The target is a putative nucleic acid-binding protein from Acidobacteriota, possibly a single domain of it. Its site is mostly helical, with hydrophobic side chains set among polar and charged ones.

Target sequence: MSGRFFLDTNIFIYSLDGTAPKKAHRALELISEGVTSGRGIISYQVVQEFFNFALRKAKTPMTIPDAEQYLRIILRPLLFLHSSEAFFGEALHVQGSHRLSWYDSLIVAAAIRAESAILYSEDLQHGQYFGRLQVKNPFL

The starting binder was an 80-residue miniprotein: MSKEEIKEVLEKEYADFEKNPEKLKEYFEKNIDKDSEAYKIFEKTSDFFIAAQEVKSEPLKPVFISLINLMLESILKKIQ

Structure prediction before any mutation:
């Protein structure tokens, strides 16, 4: 029986990336497994970072109606808990204990708070542990 | 109905269920043991199947179709 797994923002970015079909397929596999198992989770930060990319940074920005559909249908079923002072304190502790960017520290803290066994991330070091949480790069 | 018969129907009717998720819901409610793992996965994804039918966006349609196909494959694996 597998535990929860946390999906980093790039999973959702790749799900829409027609120029990287192998990564897109792998991302869709993880999203599908997350929904079907009930064990896949994201934080509100993942939603914020995804739409910052999809609406502003992508070569073909997502339209607002498309963004609304993606949010309701794909992101919402995975969405986990919100921010709090306690959560930011946990993220600051991760920041002080590791050499991570602030946004990576927030992602790690969210995955730990959700009691995830795995954090799927391309940008963090594959195989690294944060307590019981293990980072896995799903695109290797 | 046996597990093998259920799997055969779902595989044979796959395209029809993809386009008509309400038929899939009715089929599961009538034919699949609600205590089964396959039924439990279906329950978690049923709102997704219905909502994805409403997608009109041409760039998003292939993404949702791919997700529906992957979820159906996951359900089929659990019927065994």
């Amino acid at each position: 029986m597998s535990g929860r797994f946390f999906l980093d923002t790039n999973i959702f970015i790749y799900s829409l990336d027609g120029t990287a079909p192998k990564k897109a397929h792998r991302a869709l596999e993880l999203i599908s497994e997350g929904v079907t198992s009930g064990r896949g989770i994201i934080s509100y930060q993942v939603v914020q970072e995804f739409f910052n990319f999809a609406l502003r940074k992508a070569k073909t920005p997502m339209t607002i109606p498309d963004a609304e559909q993606y949010l309701r249908i794909i992101l919402r079923p995975l969405l986990f808990l919100h921010s709090s002072e306690a959560f930011f304190g946990e993220a600051l502790h991760v920041q002080g204990s590791h050499r991570l960017s602030w946004y990576d520290s927030l992602i790690v803290a969210a995955a730990i708070r959700a009691e995830s066994a795995i954090l799927y991330s391309e940008d963090l070091q594959h195989g690294q542990y944060f307590g019981r949480l293990q980072v896995k790069n799903p695109f290797l | 109905m046996s597990k093998e018969e259920i799997k055969e129907v779902l595989e044979k009717e796959y395209a029809d269920f993809e386009k008509n998720p309400e038929k899939l819901k009715e089929y599961f409610e009538k034919n699949i043991d609600k205590d089964s793992e396959a039924y439990k996965i279906f329950e978690k994804t049923s709102d997704f199947f219905i909502a994805a039918q409403e997608v009109k966006s041409e760039p998003l349609k292939p993404v949702f179709i791919s997700l529906i196909n992957l979820m159906l494959e996951s359900i089929l694996k659990k019927i065994q």

All structures, and all gains, losses and neutral effects, were computed rather than measured. At the start, the binder's helices 4 and 5 and the loop between them faced target residues including L28, S32, T36, D66, I73 and I74. Each round applied substitutions to the baseline, the best binder so far.

## Round 1

Variant I41S/V55N/V63S showed a large loss in predicted affinity. Binder I41 had rested on target T36, while V55 grazed target Q69 and I73, and V63 grazed S15, L16, L28 and I74. The variant had no reliable binding pose, perhaps because three nonpolar side chains became polar at once. The starting design remained the baseline.

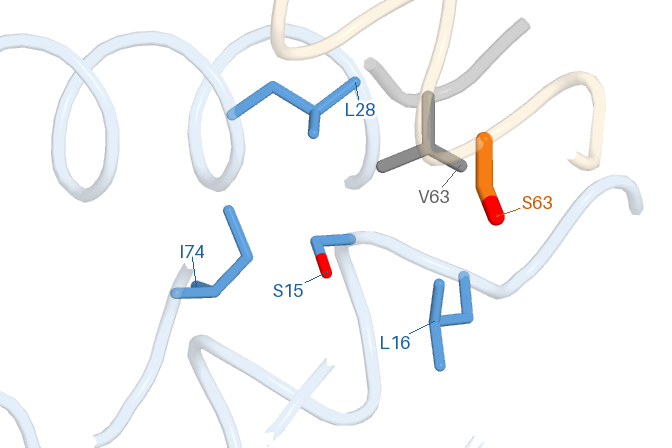
V63S near target S15, L16, L28 and I74, with the old side chain gray, the new one orange and target residues blue. In every panel, a dashed line is a polar contact in that particular model; the description keeps to bonds found in a majority of the models.

## Round 2

With A52Y, E54L and L60E installed, the binder was predicted to be far inferior. Binder L60 had lain against target D66, so a glutamate there could bring two negative charges together. A52 and E54 had only brushed the target. No dependable pose emerged to test this explanation, and the variant was discarded.

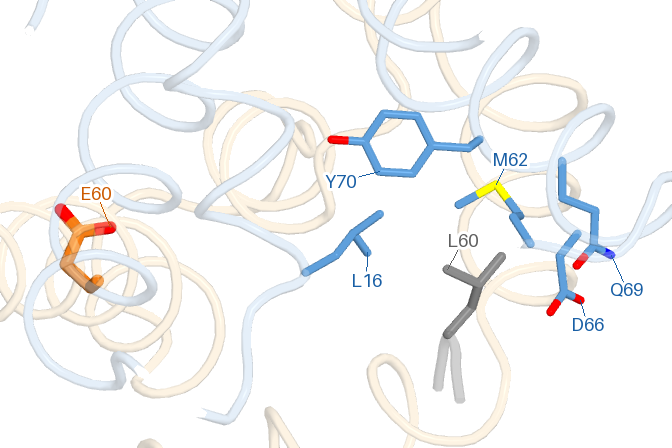
L60E, laid onto the earlier pose, near target M62, D66 and Y70.

## Round 3

Introducing E54A, K56A and L67A sharply lowered predicted affinity. Binder E54 and K56 had made little or no contact, whereas L67 had nestled against target L28, I31, S32 and I74. Shortening this leucine was the likeliest cause, although the variant's pose was too uncertain to show it. The baseline stood.

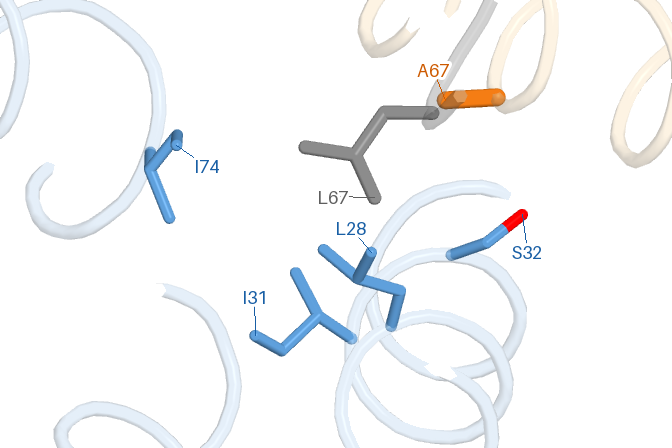
L67A, laid onto the earlier pose, beside target L28, I31, S32 and I74.

## Round 4

Variant E54D/V55S/L60V showed essentially no change in predicted affinity. Binder S55 hydrogen-bonded to target D66, V60 touched M62 and D66, and binder D47 gained a salt bridge to target R72. Meanwhile, binder T45 and A51 lost their packing on target T36 and I73, respectively. These changes may have cancelled, and none of the substitutions was kept.

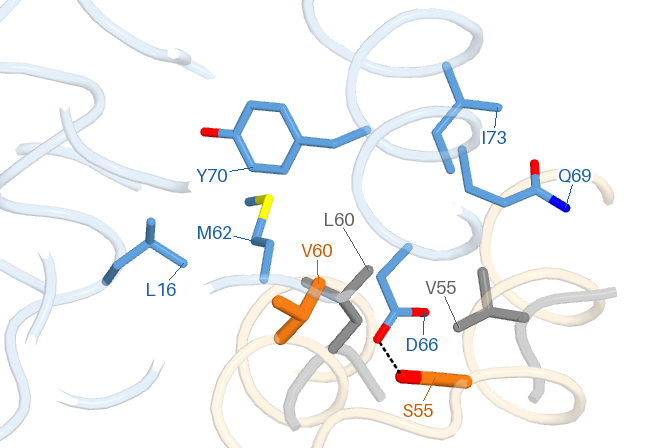
L60V and V55S near target M62, D66, Q69 and I73.

## Round 5

With K44I, D47E and K56Q installed, the binder was predicted to be superior, and it became the baseline. Binder K44's hydrogen bond to the target S37 backbone gave way to light contact between I44 and target V35 and T36. E47 grazed target I73, and Q56 made a backbone hydrogen bond to D66.

Elsewhere, binder F48 extended its packing to target V35 and I74, and E54 hydrogen-bonded to Q69, while binder T45 and M71 lost contacts. Better seating of the aromatic ring may have helped, but no one substitution could be credited.

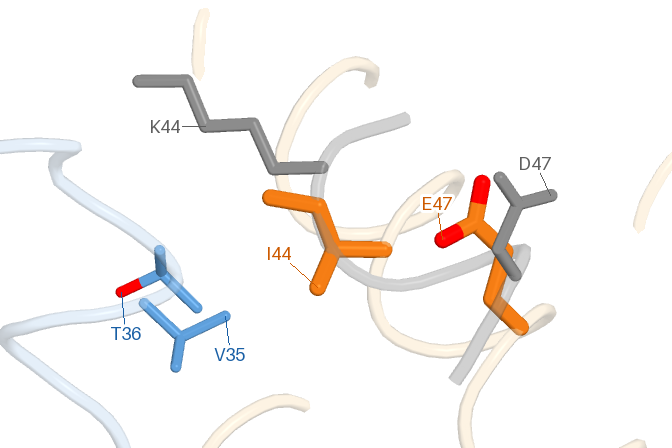
K44I and D47E near target V35 and T36, with the old binder laid onto the new pose.

## Round 6

Introducing S2T and E54K raised predicted affinity, and both were carried forward. Binder position 2 stayed clear of the target. At position 54, lysine packed against target Q69 where glutamate had formed a hydrogen bond. Lysine's long aliphatic stem suits such packing, but the exchange did not clearly explain the gain.

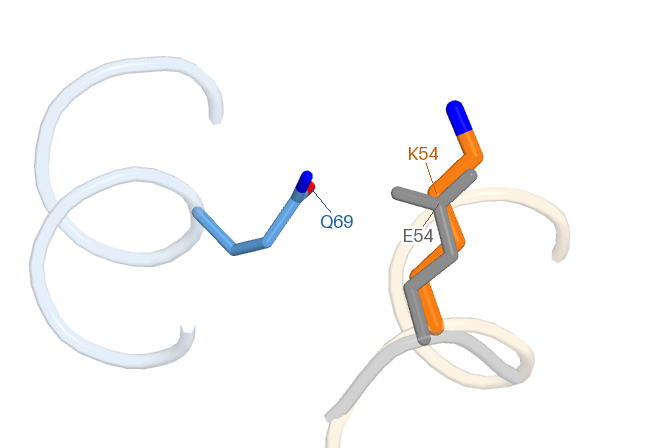
E54K beside target Q69.

## Round 7

Variant L60Y/L70M suffered a large loss in predicted affinity and was dropped. Binder L60 had fitted against target M62, D66 and Y70. Tyrosine kept M62, reached L16 and hydrogen-bonded to the target T60 backbone, but left D66 and Y70, suggesting that the ring was too bulky for the leucine's place. Binder M70 added target H25 to its existing neighbours, L28, E29 and S32.

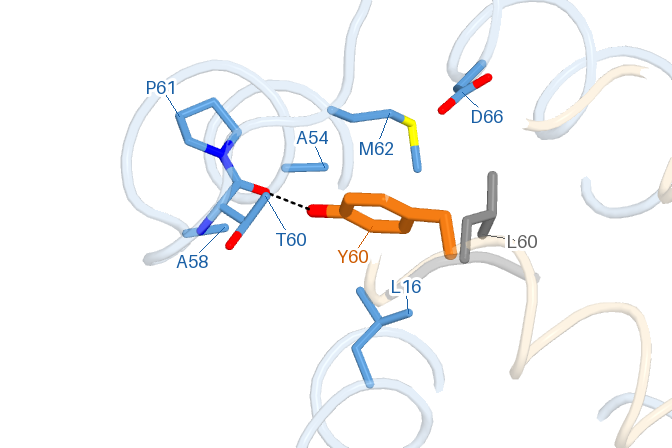
L60Y near target L16, T60, M62 and D66.

## Round 8

With E47W, Q56N and L70I installed, the binder was predicted to be inferior, so the baseline stayed. Binder W47 made no lasting contact, N56 preserved the backbone hydrogen bond to target D66, and I70 added target H25. The contacts offered no clear cause, although β-branched isoleucine generally suits a helix less well than leucine.

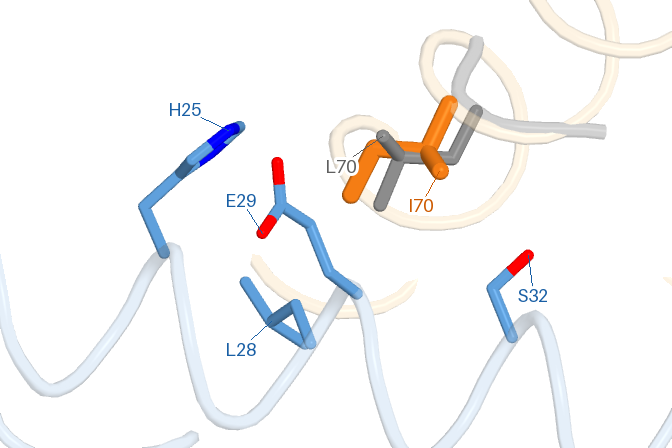
L70I against target H25, L28, E29 and S32.

## Round 9

Introducing I44V, E47M and L70M lowered predicted affinity, and none was retained. Binder positions 44 and 47 still only skimmed the target, and M70 again reached target H25, leaving the loss unexplained by contacts. The decline was milder than in round 7, which also included L70M, hinting that L60Y had contributed there.

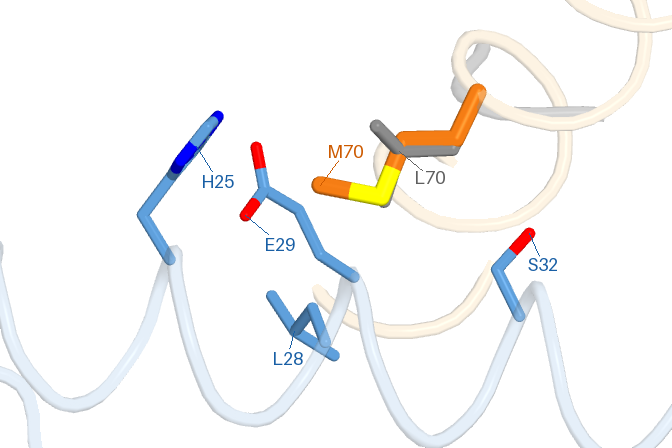
L70M against target H25, L28, E29 and S32.

## Round 10

Variant E13K/V55I/S74T gained predicted affinity and became the baseline. Binder positions 13 and 74 made no lasting target contact. In the loop, V55 had merely brushed target D66, whereas the larger isoleucine packed against both D66 and Q69. Binder F64 also gained target Y70. This closer fit was a plausible cause, though V55I was not tested alone.

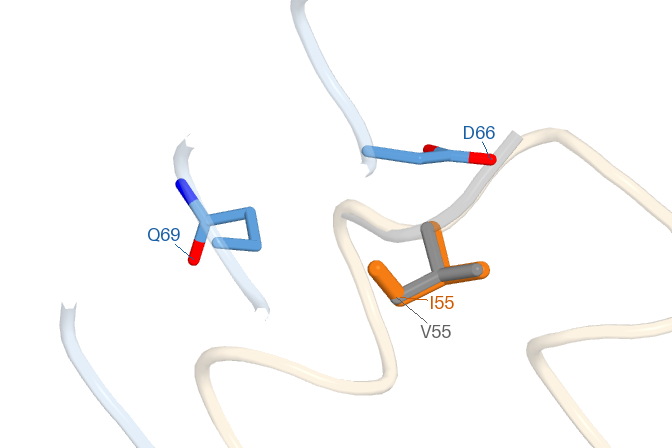
V55I beside target D66 and Q69.

## Round 11

With I41V, F48Y and E58P installed, the binder was predicted to be roughly equivalent, and the baseline was unchanged. Binder V41 kept target T36, and position 58 remained out of contact. Y48 preserved the ring's packing on target V35, I73 and I74 and added a hydrogen bond to the I73 backbone. Burying a hydroxyl costs hydration, which may have offset the new bond.

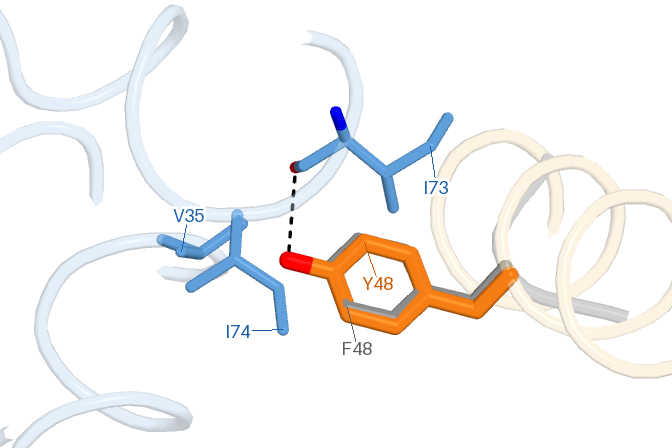
F48Y against target V35, I73 and I74.

## Round 12

Introducing F48Y, S66T and L72E greatly lowered predicted affinity, and the set was rejected. Binder Y48 behaved as in round 11, which cast suspicion on the other two substitutions. Binder T66 pressed on target L28, which serine had only grazed. Binder position 72 had no lasting target contact, but replacing its leucine with a charge might have disturbed the binder's own fold.

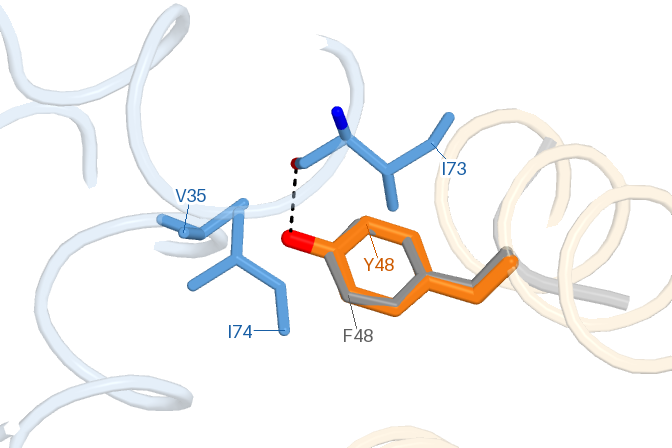
F48Y beside target V35, I73 and I74.

## Round 13

Variant I55T/L67N/L70V showed a large loss in predicted affinity and was not kept. All three original side chains had packed on the target, and no credible pose remained. Asparagine at binder position 67 would present a polar amide to target L28, I31 and I74. As in round 3, the result suggested a need for hydrophobic bulk there.

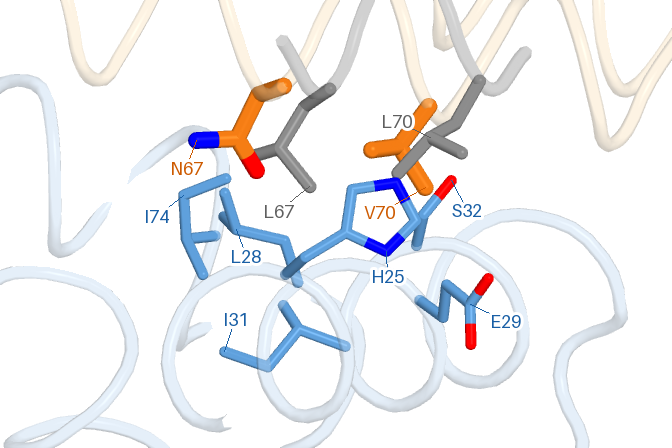
L70V and L67N near target L28, E29, I31, S32 and I74.

## Round 14

With I41V, P62Q and K78L installed, the binder was predicted to be superior, giving a new baseline. Binder V41 still touched target T36, positions 62 and 78 made no lasting contact, and S57 lost a hydrogen bond to target D66. The contacts did not account for the gain. Removing a proline may have steadied helix 5.

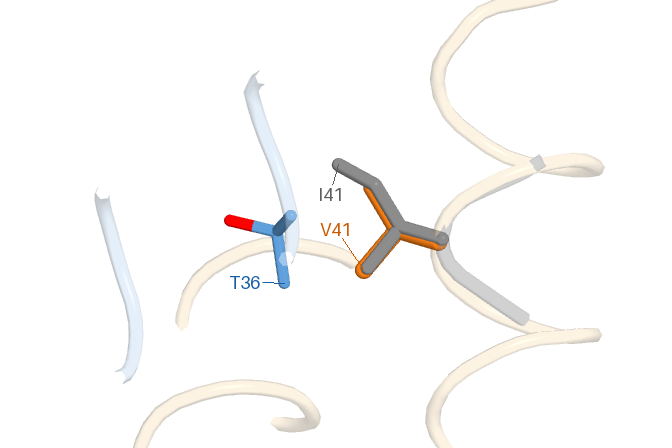
I41V beside target T36.

## Round 15

Introducing I44L, L67F and L70I lowered predicted affinity, so the baseline held. Binder L44 packed more fully on target V35 and T36, while F67 and I70 kept the leucines' partners. The same partners need not mean the same fit, and the rigid ring or the β-branch may have sat less comfortably.

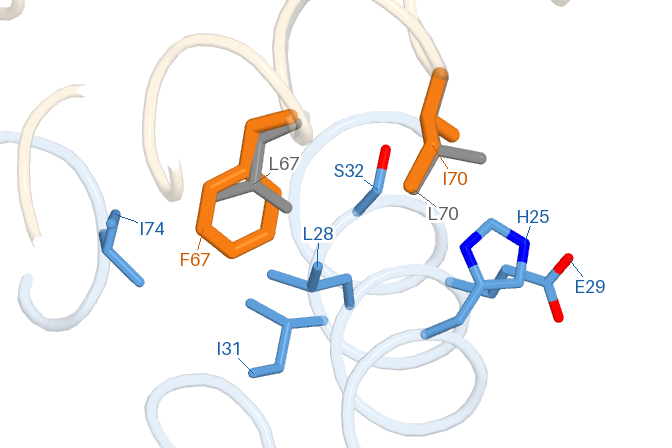
L67F and L70I against target L28, E29, I31, S32 and I74.

## Round 16

Variant F48E/I55V/L70V showed a large loss in predicted affinity and was discarded. Binder E48 kept target I73 but lost V35 and I74. V55 still touched target Q69, while V70 retained only S32, giving up L28 and E29. Binder V41, K54 and L60 also lost contacts. Stripping hydrophobic packing from both helices probably drove the decline.

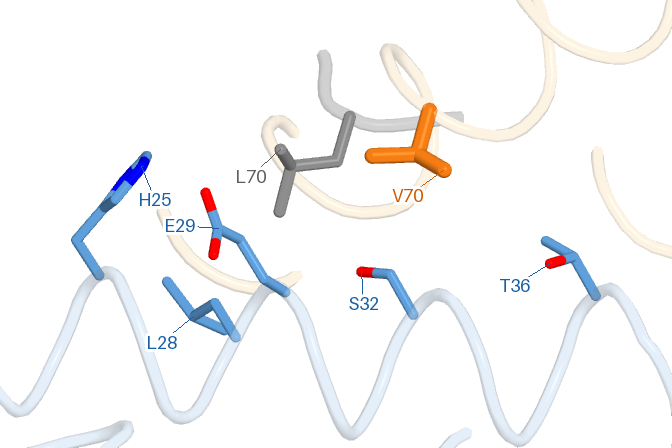
L70V near target L28, E29 and S32.

## What the predictions favor

The best design was the round 14 baseline, which combined the substitutions of rounds 5, 6, 10 and 14. It was predicted to bind far better than the start, with a confidently modelled interface.

Final sequence: MTKEEIKEVLEKKYADFEKNPEKLKEYFEKNIDKDSEAYKVFEITSEFFIAAQKIQSEPLKQVFISLINLMLETILKLIQ

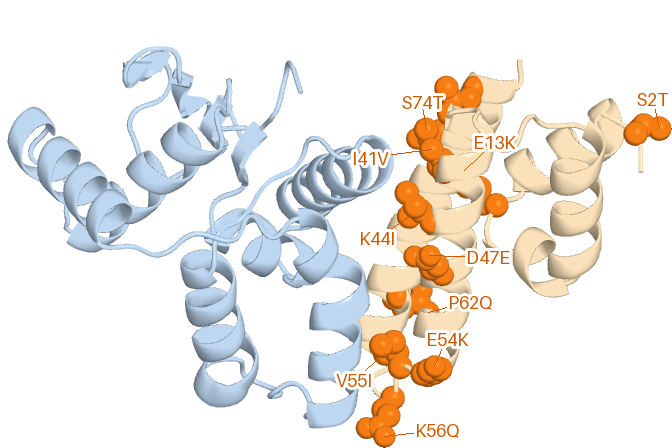
The final complex, with the target pale blue, the binder pale orange and side chains that differ from the start as orange spheres.

The predictions favored a hydrophobic face on the binder, although grouped substitutions left individual effects uncertain. Position 48 suited an aromatic ring over target V35, I73 and I74, with F64 alongside on target Y70, I73 and I74. Leucine was preferred at 67, against target L28, I31, S32 and I74, and at 70, against L28, E29 and S32. Every variant replacing either leucine lost predicted affinity. Position 60 suited leucine, and perhaps valine, near target M62 and D66.

At the edges, the best binder placed V41 and M71 on target T36, V63 on L16, and K54 and I55 on Q69, although K54 lay close to the like charge of target R72. Its loop residues Q56 and S57 made backbone hydrogen bonds to target D66, and Q56 also bonded to T63.

The predictions argued against glutamate at binder positions 48 or 60, tyrosine at 60, small or polar residues at 67, and valine at 70. Extra contacts or hydrogen bonds were not, by themselves, a reliable sign of stronger predicted binding.